Designing a minibinder against the ribonuclease P protein component

The target is the ribonuclease P protein component from Actinomycetota: MLARAHRMRDGDAFRHTMRRGTKGVAPTLVVHAVTAPEPADSSVGFVVSKAVGSAVDRNRVKRRLRHLMRDRIDDLQDPTWVVVRALPPAAQAPSSSLSRDLDRAMTRALNGRRR

The starting binder, and first reference, is: MSEEEAKEVVRLYVEKARESLKKAREILESGENVMDFLADLVLEMAEAMEEIIKKNPKLKKEMLKYWLEFFKGVMEILEKQEQ

This is the structural model for those sequences.
């Protein structure tokens, strides 16, 4: 939903999700997911490795991933904190590869959480 | 930082990747779920690559090559587990 932006802004939420969340891996990115600790809406944060490149390169990767996550966050059944960490290959990946990788990594992270 | 030191750091990275993938295959073969081990490994190897590139920017292309080779091994293991 365009009207319900779920952008993670809290540094503690980032740290909690990356430390306590279950993980799903793909060639260009890793997804961390954890059930939101309180009755909060789902939120998504993005971390881009400095090895990806310059600040311009990192911001471009972040924008591409943010775009891809807009439609996916509404599909989460339970309130979830999600962090998407871009790995260095993300800078050279076509959008189709990022989309596929995000879907696979999301599925892997969410399935690990329910186990 | 000498050229010899850079070569040694890269060699240790490649060796760590190979040893860790061997352990991941052993976990897979034992019938255990390998996802948590692989996820932690991927993050550890990504952080190591980032640190090497930060200290030695000239190595970026070479490190990305080794990353892709490493991740090909990760994908083979993930695909086997998911079947």
């Amino acid at each position: 939903m365009l009207a319900r932006a779920h952008r993670m802004r809290d540094g503690d939420a980032f740290r909690h999700t990356m430390r306590r969340g279950t993980k799903g891996v793909a060639p260009t990115l890793v997804v961390h997911a954890v059930t939101a600790p309180e009755p909060a809406d789902s939120s998504v944060g993005f971390v881009v490795s400095k090895a990806v490149g310059s600040a311009v390169d990192r911001n471009r990767v972040k924008r591409r991933l943010r775009h891809l996550m807009r439609d996916r966050i509404d599909d989460l059944q339970d309130p979830t904190w999600v962090v998407v960490r871009a790995l260095p290959p993300a800078a050279q990946a076509p959008s189709s590869s990022l989309s596929r990788d995000l879907d696979r990594a999301m599925t892997r992270a969410l399935n690990g959480r329910r186990r | 930082m000498s050229e010899e030191e850079a070569k040694e750091v890269v060699r240790l990275y490649v060796e760590k990747a190979r040893e860790s993938l061997k352990k991941a295959r052993e976990i897979l073969e034992s019938g255990e779920n390998v996802m948590d081990f692989l996820a932690d490994l991927v993050l550890e190897m990504a952080e190591a690559m980032e640190e090497i590139i930060k200290k030695n920017p000239k190595l970026k292309k070479e490190m990305l090559k080794y990353w892709l080779e490493f991740f090909k091994g990760v994908m083979e293991i993930l695909e086997k587990q998911e079947q």

All structures and binding outcomes described here are computed predictions rather than measurements.

1. What do A46P and E50L do together in the binder's second helix? A46 grazes target L87, while E50 hydrogen-bonds to target S49, touches A51 and forms a salt bridge with R85. Result: the variant is expected to be a far weaker binder, and it cannot be placed reliably on the target. Proline may distort the helix and leucine cannot form the bridge, but their effects are not separated.

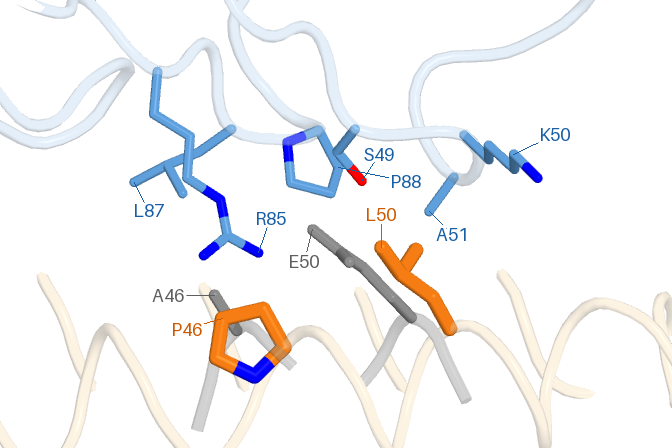
A46P and E50L overlaid on the reference pose near target S49, R85 and L87, with old side chains gray, new ones orange and target residues blue. Each close-up shows one of several predicted models, with close polar atoms joined by dashes; some don't hold up in repeat predictions, and the text doesn't count them.

2. What about reversing a charge with K54E? This second-helix lysine has no stable target contact. Result: the variant is far superior by the score and becomes the reference. E54 rests against target A51, binder A46 settles on target L87, and binder E50 and I53 meet target P88, though M75 leaves target P27. A negative charge probably suits the neighborhood of target K50.

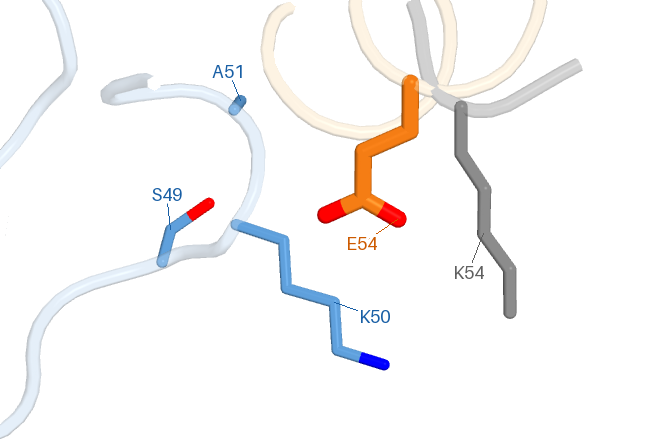
K54E beside target S49, K50 and A51.

3. How does the binder respond to E50A with E82Q? E50 pairs with target R85, and E82, in the third helix, with target R108. Result: a far weaker binder is expected, with no dependable binding arrangement. Removing both charges plausibly costs both salt bridges, though neither mutation can be blamed individually.

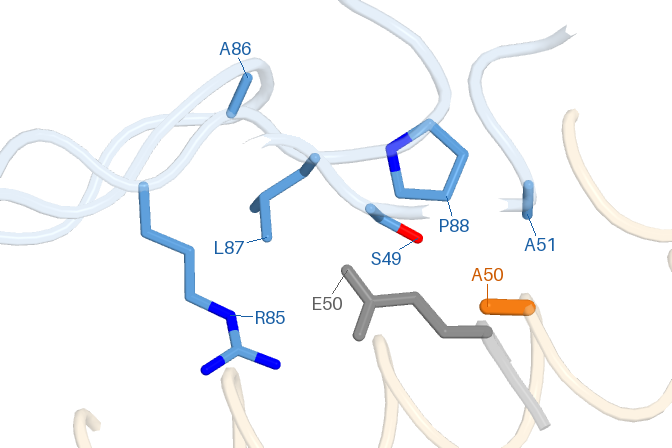
E50A near target S49, A51, R85 and P88.

4. What if E82W alone replaces the glutamate that pairs with target R108? Result: this design is inferior by the score. Tryptophan only brushes the arginine, and binder K60 loses its hydrogen bond to the backbone of target A51. Aromatic bulk seems a poor substitute for charge here.

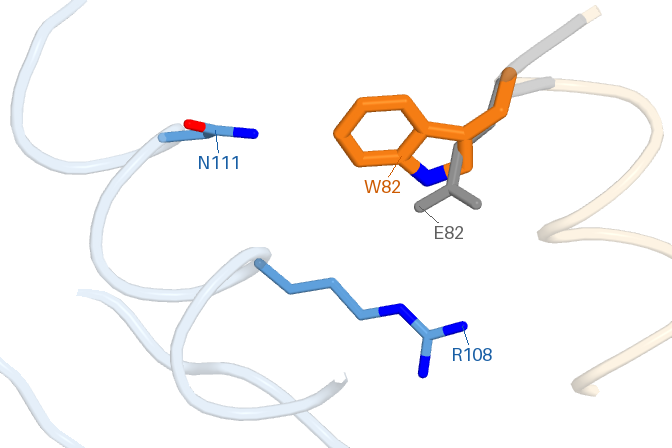
E82W beside target R108 and N111.

5. What does E50Y do in place of the glutamate that contacts target S49, A51, R85 and P88? Result: the variant is expected to be a much weaker binder. Tyrosine lies against target K50 and A51 with no salt bridge. The binder shifts, bringing its M35 onto target K23 through V25 while its V42, L43 and A46 lose contacts. The ring probably cannot fit where glutamate does.

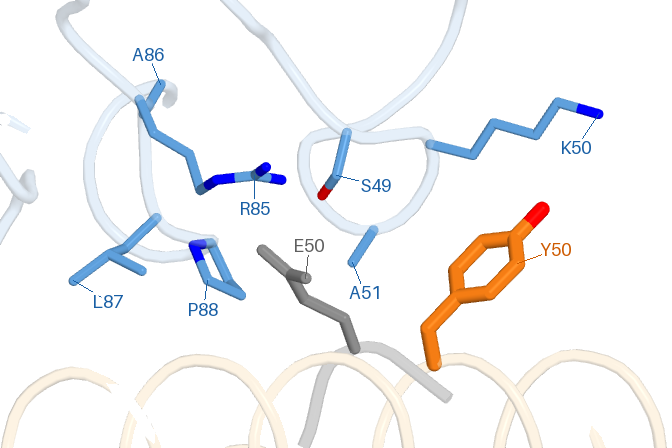
E50Y among target S49, K50, A51 and R85.

6. How does A46F, enlarging the alanine that sits against target L87, play out? Result: by the score, it is far inferior. Phenylalanine reaches target A51 and P88 instead, the binder moves, and its E50 loses the bridge to target R85. There appears to be little spare room at this position.

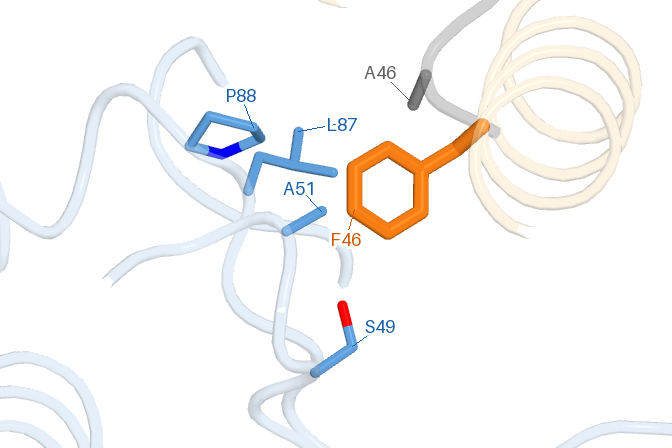
A46F near target A51, L87 and P88.

7. What follows from M75E in the third helix? The methionine only skims target R104 and R108. Result: the design is expected to be a far stronger binder and becomes the reference, carrying K54E with it. E75 forms salt bridges with both arginines, which likely turns a loose approach into a well-matched charge interaction.

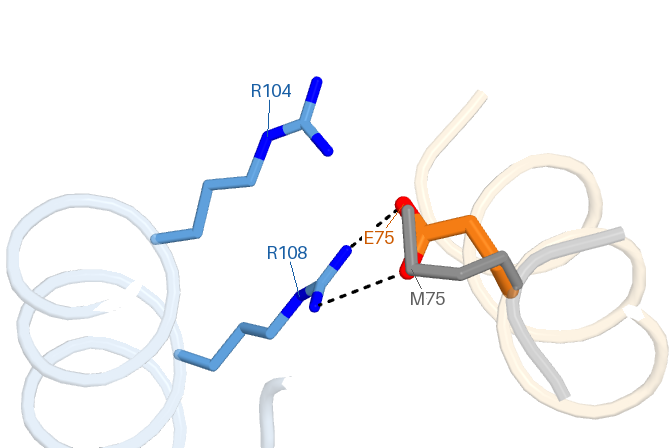
M75E beside target R104 and R108.

8. What happens with E50V? The glutamate hydrogen-bonds to target S49, pairs with R85 and touches A51 and P88. Result: the variant is far inferior by the score. Valine still touches target A51 and P88 but makes neither polar interaction, suggesting that packing alone is insufficient here.

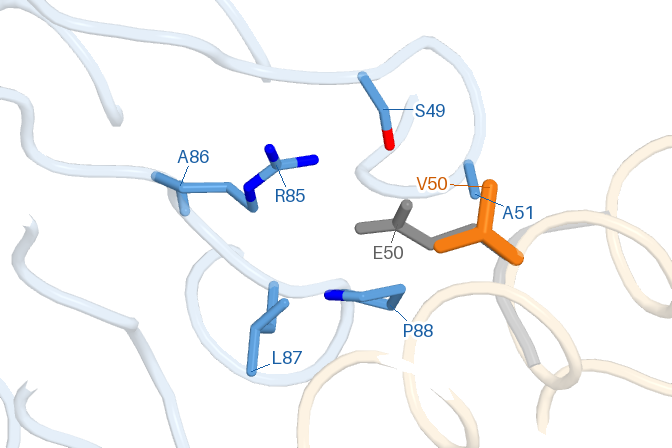
E50V near target S49, A51, R85 and P88.

9. How does F71V affect the third helix, where phenylalanine lies across target V25, A26 and P27? Result: a much weaker binder is expected. Valine reaches only the proline, and binder A46 and I53 lose contacts, although M35 and E75 gain some. The short side chain probably leaves this nonpolar patch poorly covered.

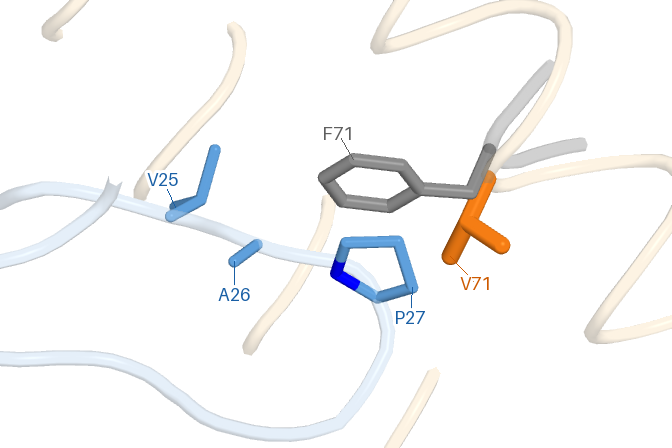
F71V against target V25, A26 and P27.

10. What about E47K combined with K60V? E47 pairs with target R85, and K60, in the third helix, hydrogen-bonds to the backbone of target V52. Result: the pair is far inferior by the score. Neither new residue keeps a stable target contact. Lysine may repel the arginine and valine's side chain cannot donate a hydrogen bond, but each mutation's share is unknown.

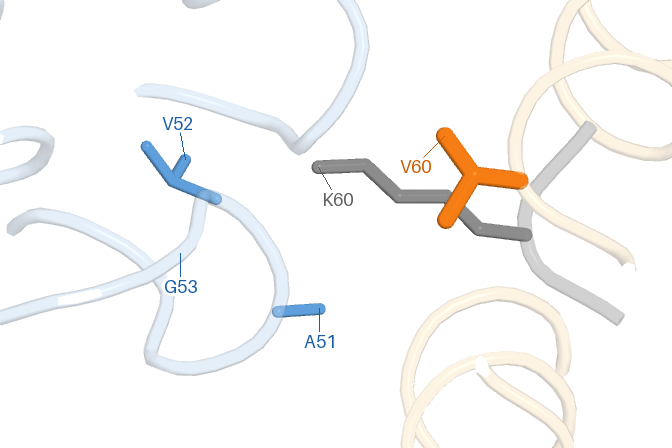
K60V near target A51, V52 and G53.

11. What do E54W and F71M do together? E54 touches target K50 and A51, while F71 covers target V25 through P27. Result: this variant is expected to be a weaker binder. W54 retains only target K50, M71 retains target A26 and P27, and binder E75 also meets that proline. Lost charge or reduced packing could be responsible.

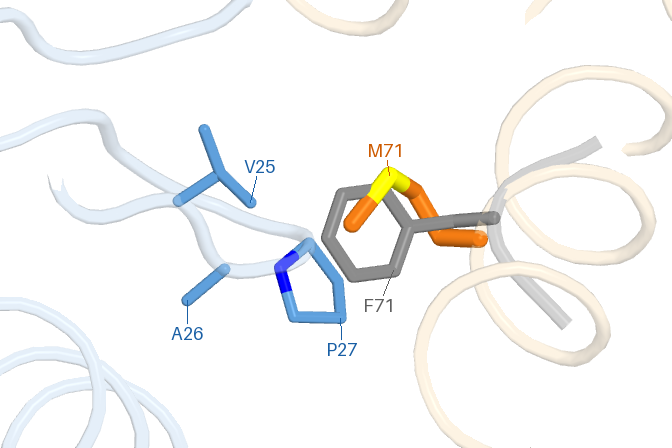
F71M beside target V25, A26 and P27.

12. Does E19K, a charge reversal at a first-helix position with no stable target contact, matter? Result: it is about level by the score, and the reference stands. Lysine makes no lasting contact either, presumably because it is too far from the target.

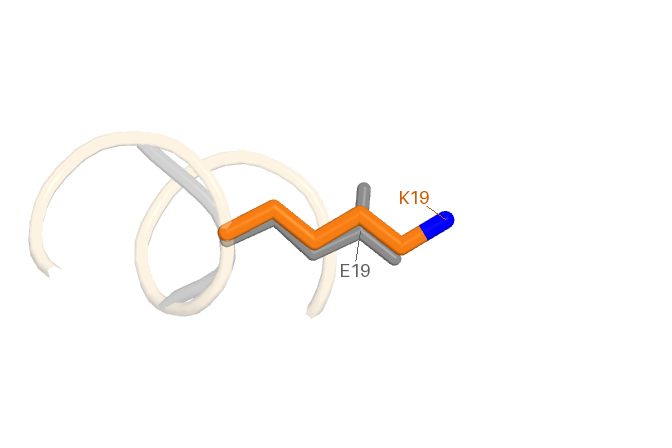
E19K, with no target residue close enough to show.

13. What is the effect of L43K, where the second-helix leucine leans on target K23? Result: the design is expected to be a far weaker binder. The new lysine holds no steady contact. A positive charge is probably unwelcome so near target K23 and R85.

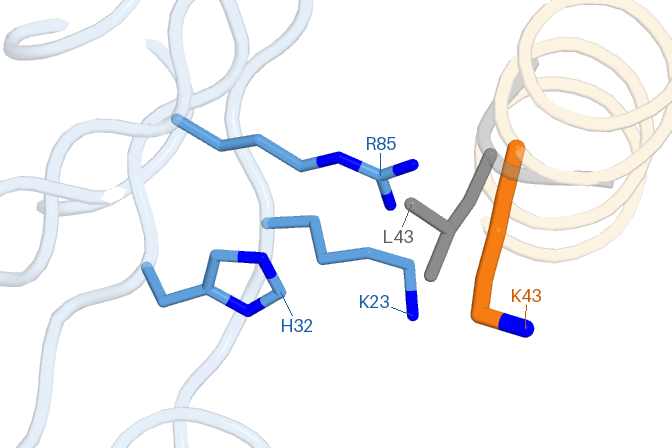
L43K near target K23, H32 and R85.

14. How does F71I compare with the ring spanning target V25, A26 and P27? Result: it is far inferior by the score. Isoleucine touches only the proline, and binder I53 and E54 lose contacts while M35 and E75 gain some. As with valine, a side chain that branches near the backbone seems to lack the reach.

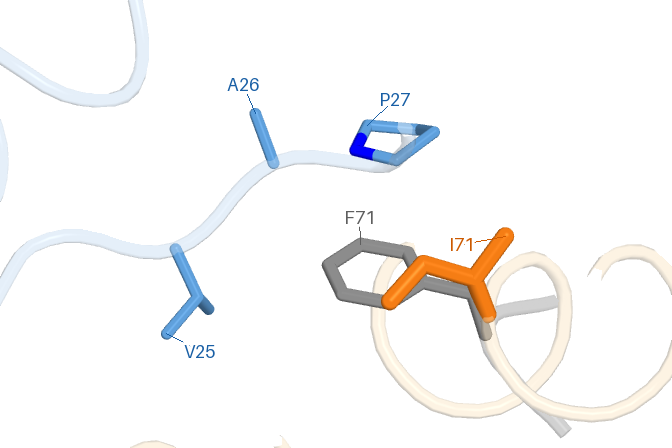
F71I against target V25, A26 and P27.

15. And F71M by itself, at that same patch from target V25 to P27? Result: binding is expected to be about the same, so the reference keeps F71. Methionine holds target A26 and P27, binder L68 gains target P89, and binder E75 gains target P27. A long, flexible side chain apparently can stand in for the ring, which points to E54W as the likely liability in round 11.

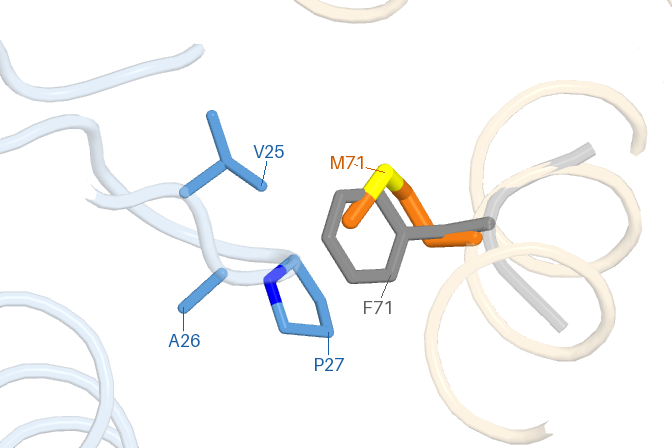
F71M near target V25, A26 and P27.

16. What does S20G do in the first helix, where serine has no regular target contact? Result: the design is essentially unchanged by the score, and the mutation is not kept. Glycine also stays clear of the target, and any loosening of the helix seems unimportant here.

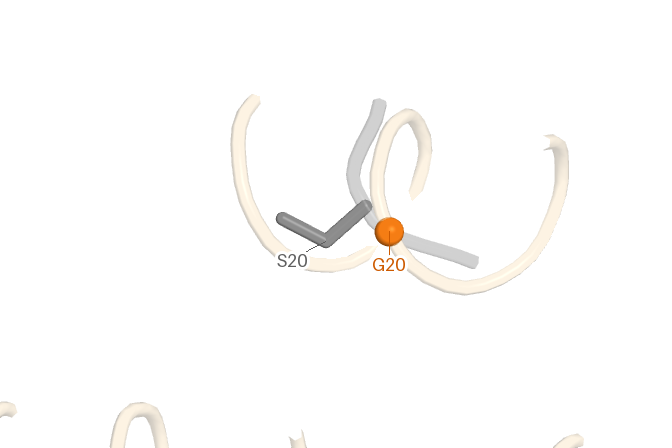
S20G, with no target residue near enough to draw.

17. What comes of shortening two side chains with L43V and E47D? L43 touches target K23, and E47 pairs with target R85. Result: the variant is superior by the score and becomes the reference. V43 and D47 keep those same interactions, so the contacts do not explain the gain, and neither mutation can take sole credit.

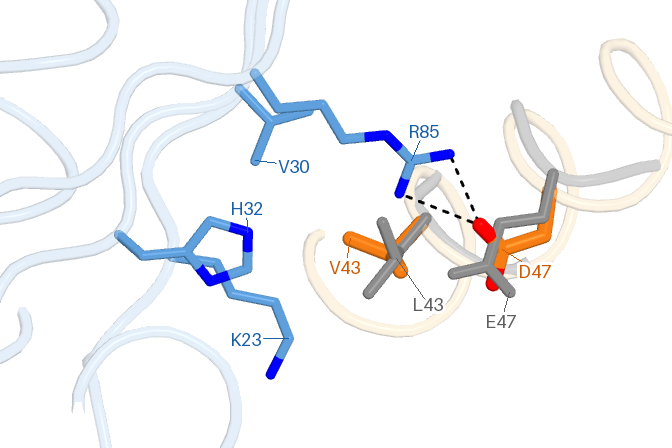
L43V and E47D near target K23, V30, H32 and R85.

18. How do D36W and K60M fare together? D36, in the second helix, pairs with target R115, and K60 hydrogen-bonds to the backbone of target A51 and V52. Result: the variant is expected to be a far weaker binder, and its position on the target is uncertain. Both mutations remove charged groups that hold the target, so either could contribute.

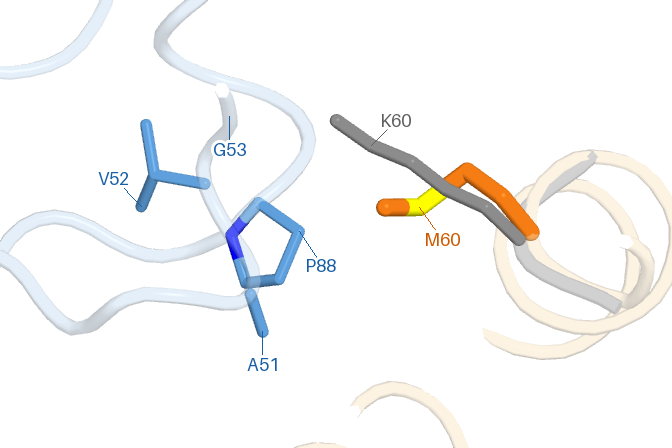
K60M overlaid on the reference pose near target A51, V52, G53 and P88.

The best design carries L43V, E47D, K54E and M75E, and is expected to be a far stronger binder than the start. Its sequence is: MSEEEAKEVVRLYVEKARESLKKAREILESGENVMDFLADLVVEMADAMEEIIEKNPKLKKEMLKYWLEFFKGVEEILEKQEQ

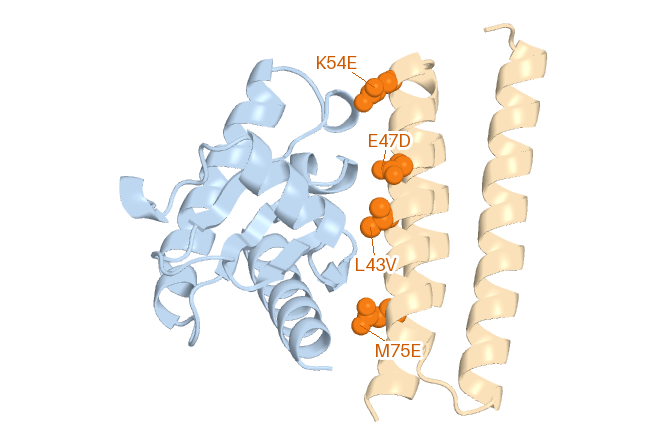
The final complex, with the target pale blue, the binder pale orange and side chains that differ from the start as orange spheres.

The predictions favor acidic side chains facing this target's basic residues. On the binder's second helix, that means E50 and an acid at 47 for target R85, with E54 beside target K50 and A51. On the third, it means E75 for target R104 and R108, and E82 for the latter. Binder D36 and D40 add bridges to target R115 and K23, and binder K60 holds the target's backbone, though none of these three is tested alone.

Between the charges, the predictions favor nonpolar side chains of the right size: alanine at binder position 46 against target L87, valine or leucine at 43 against target K23, and phenylalanine or methionine at 71 over target A26 and P27. They argue against replacing E50 or E82 with uncharged residues, adding bulk at 46, placing lysine at 43 or 54, and using valine or isoleucine at 71.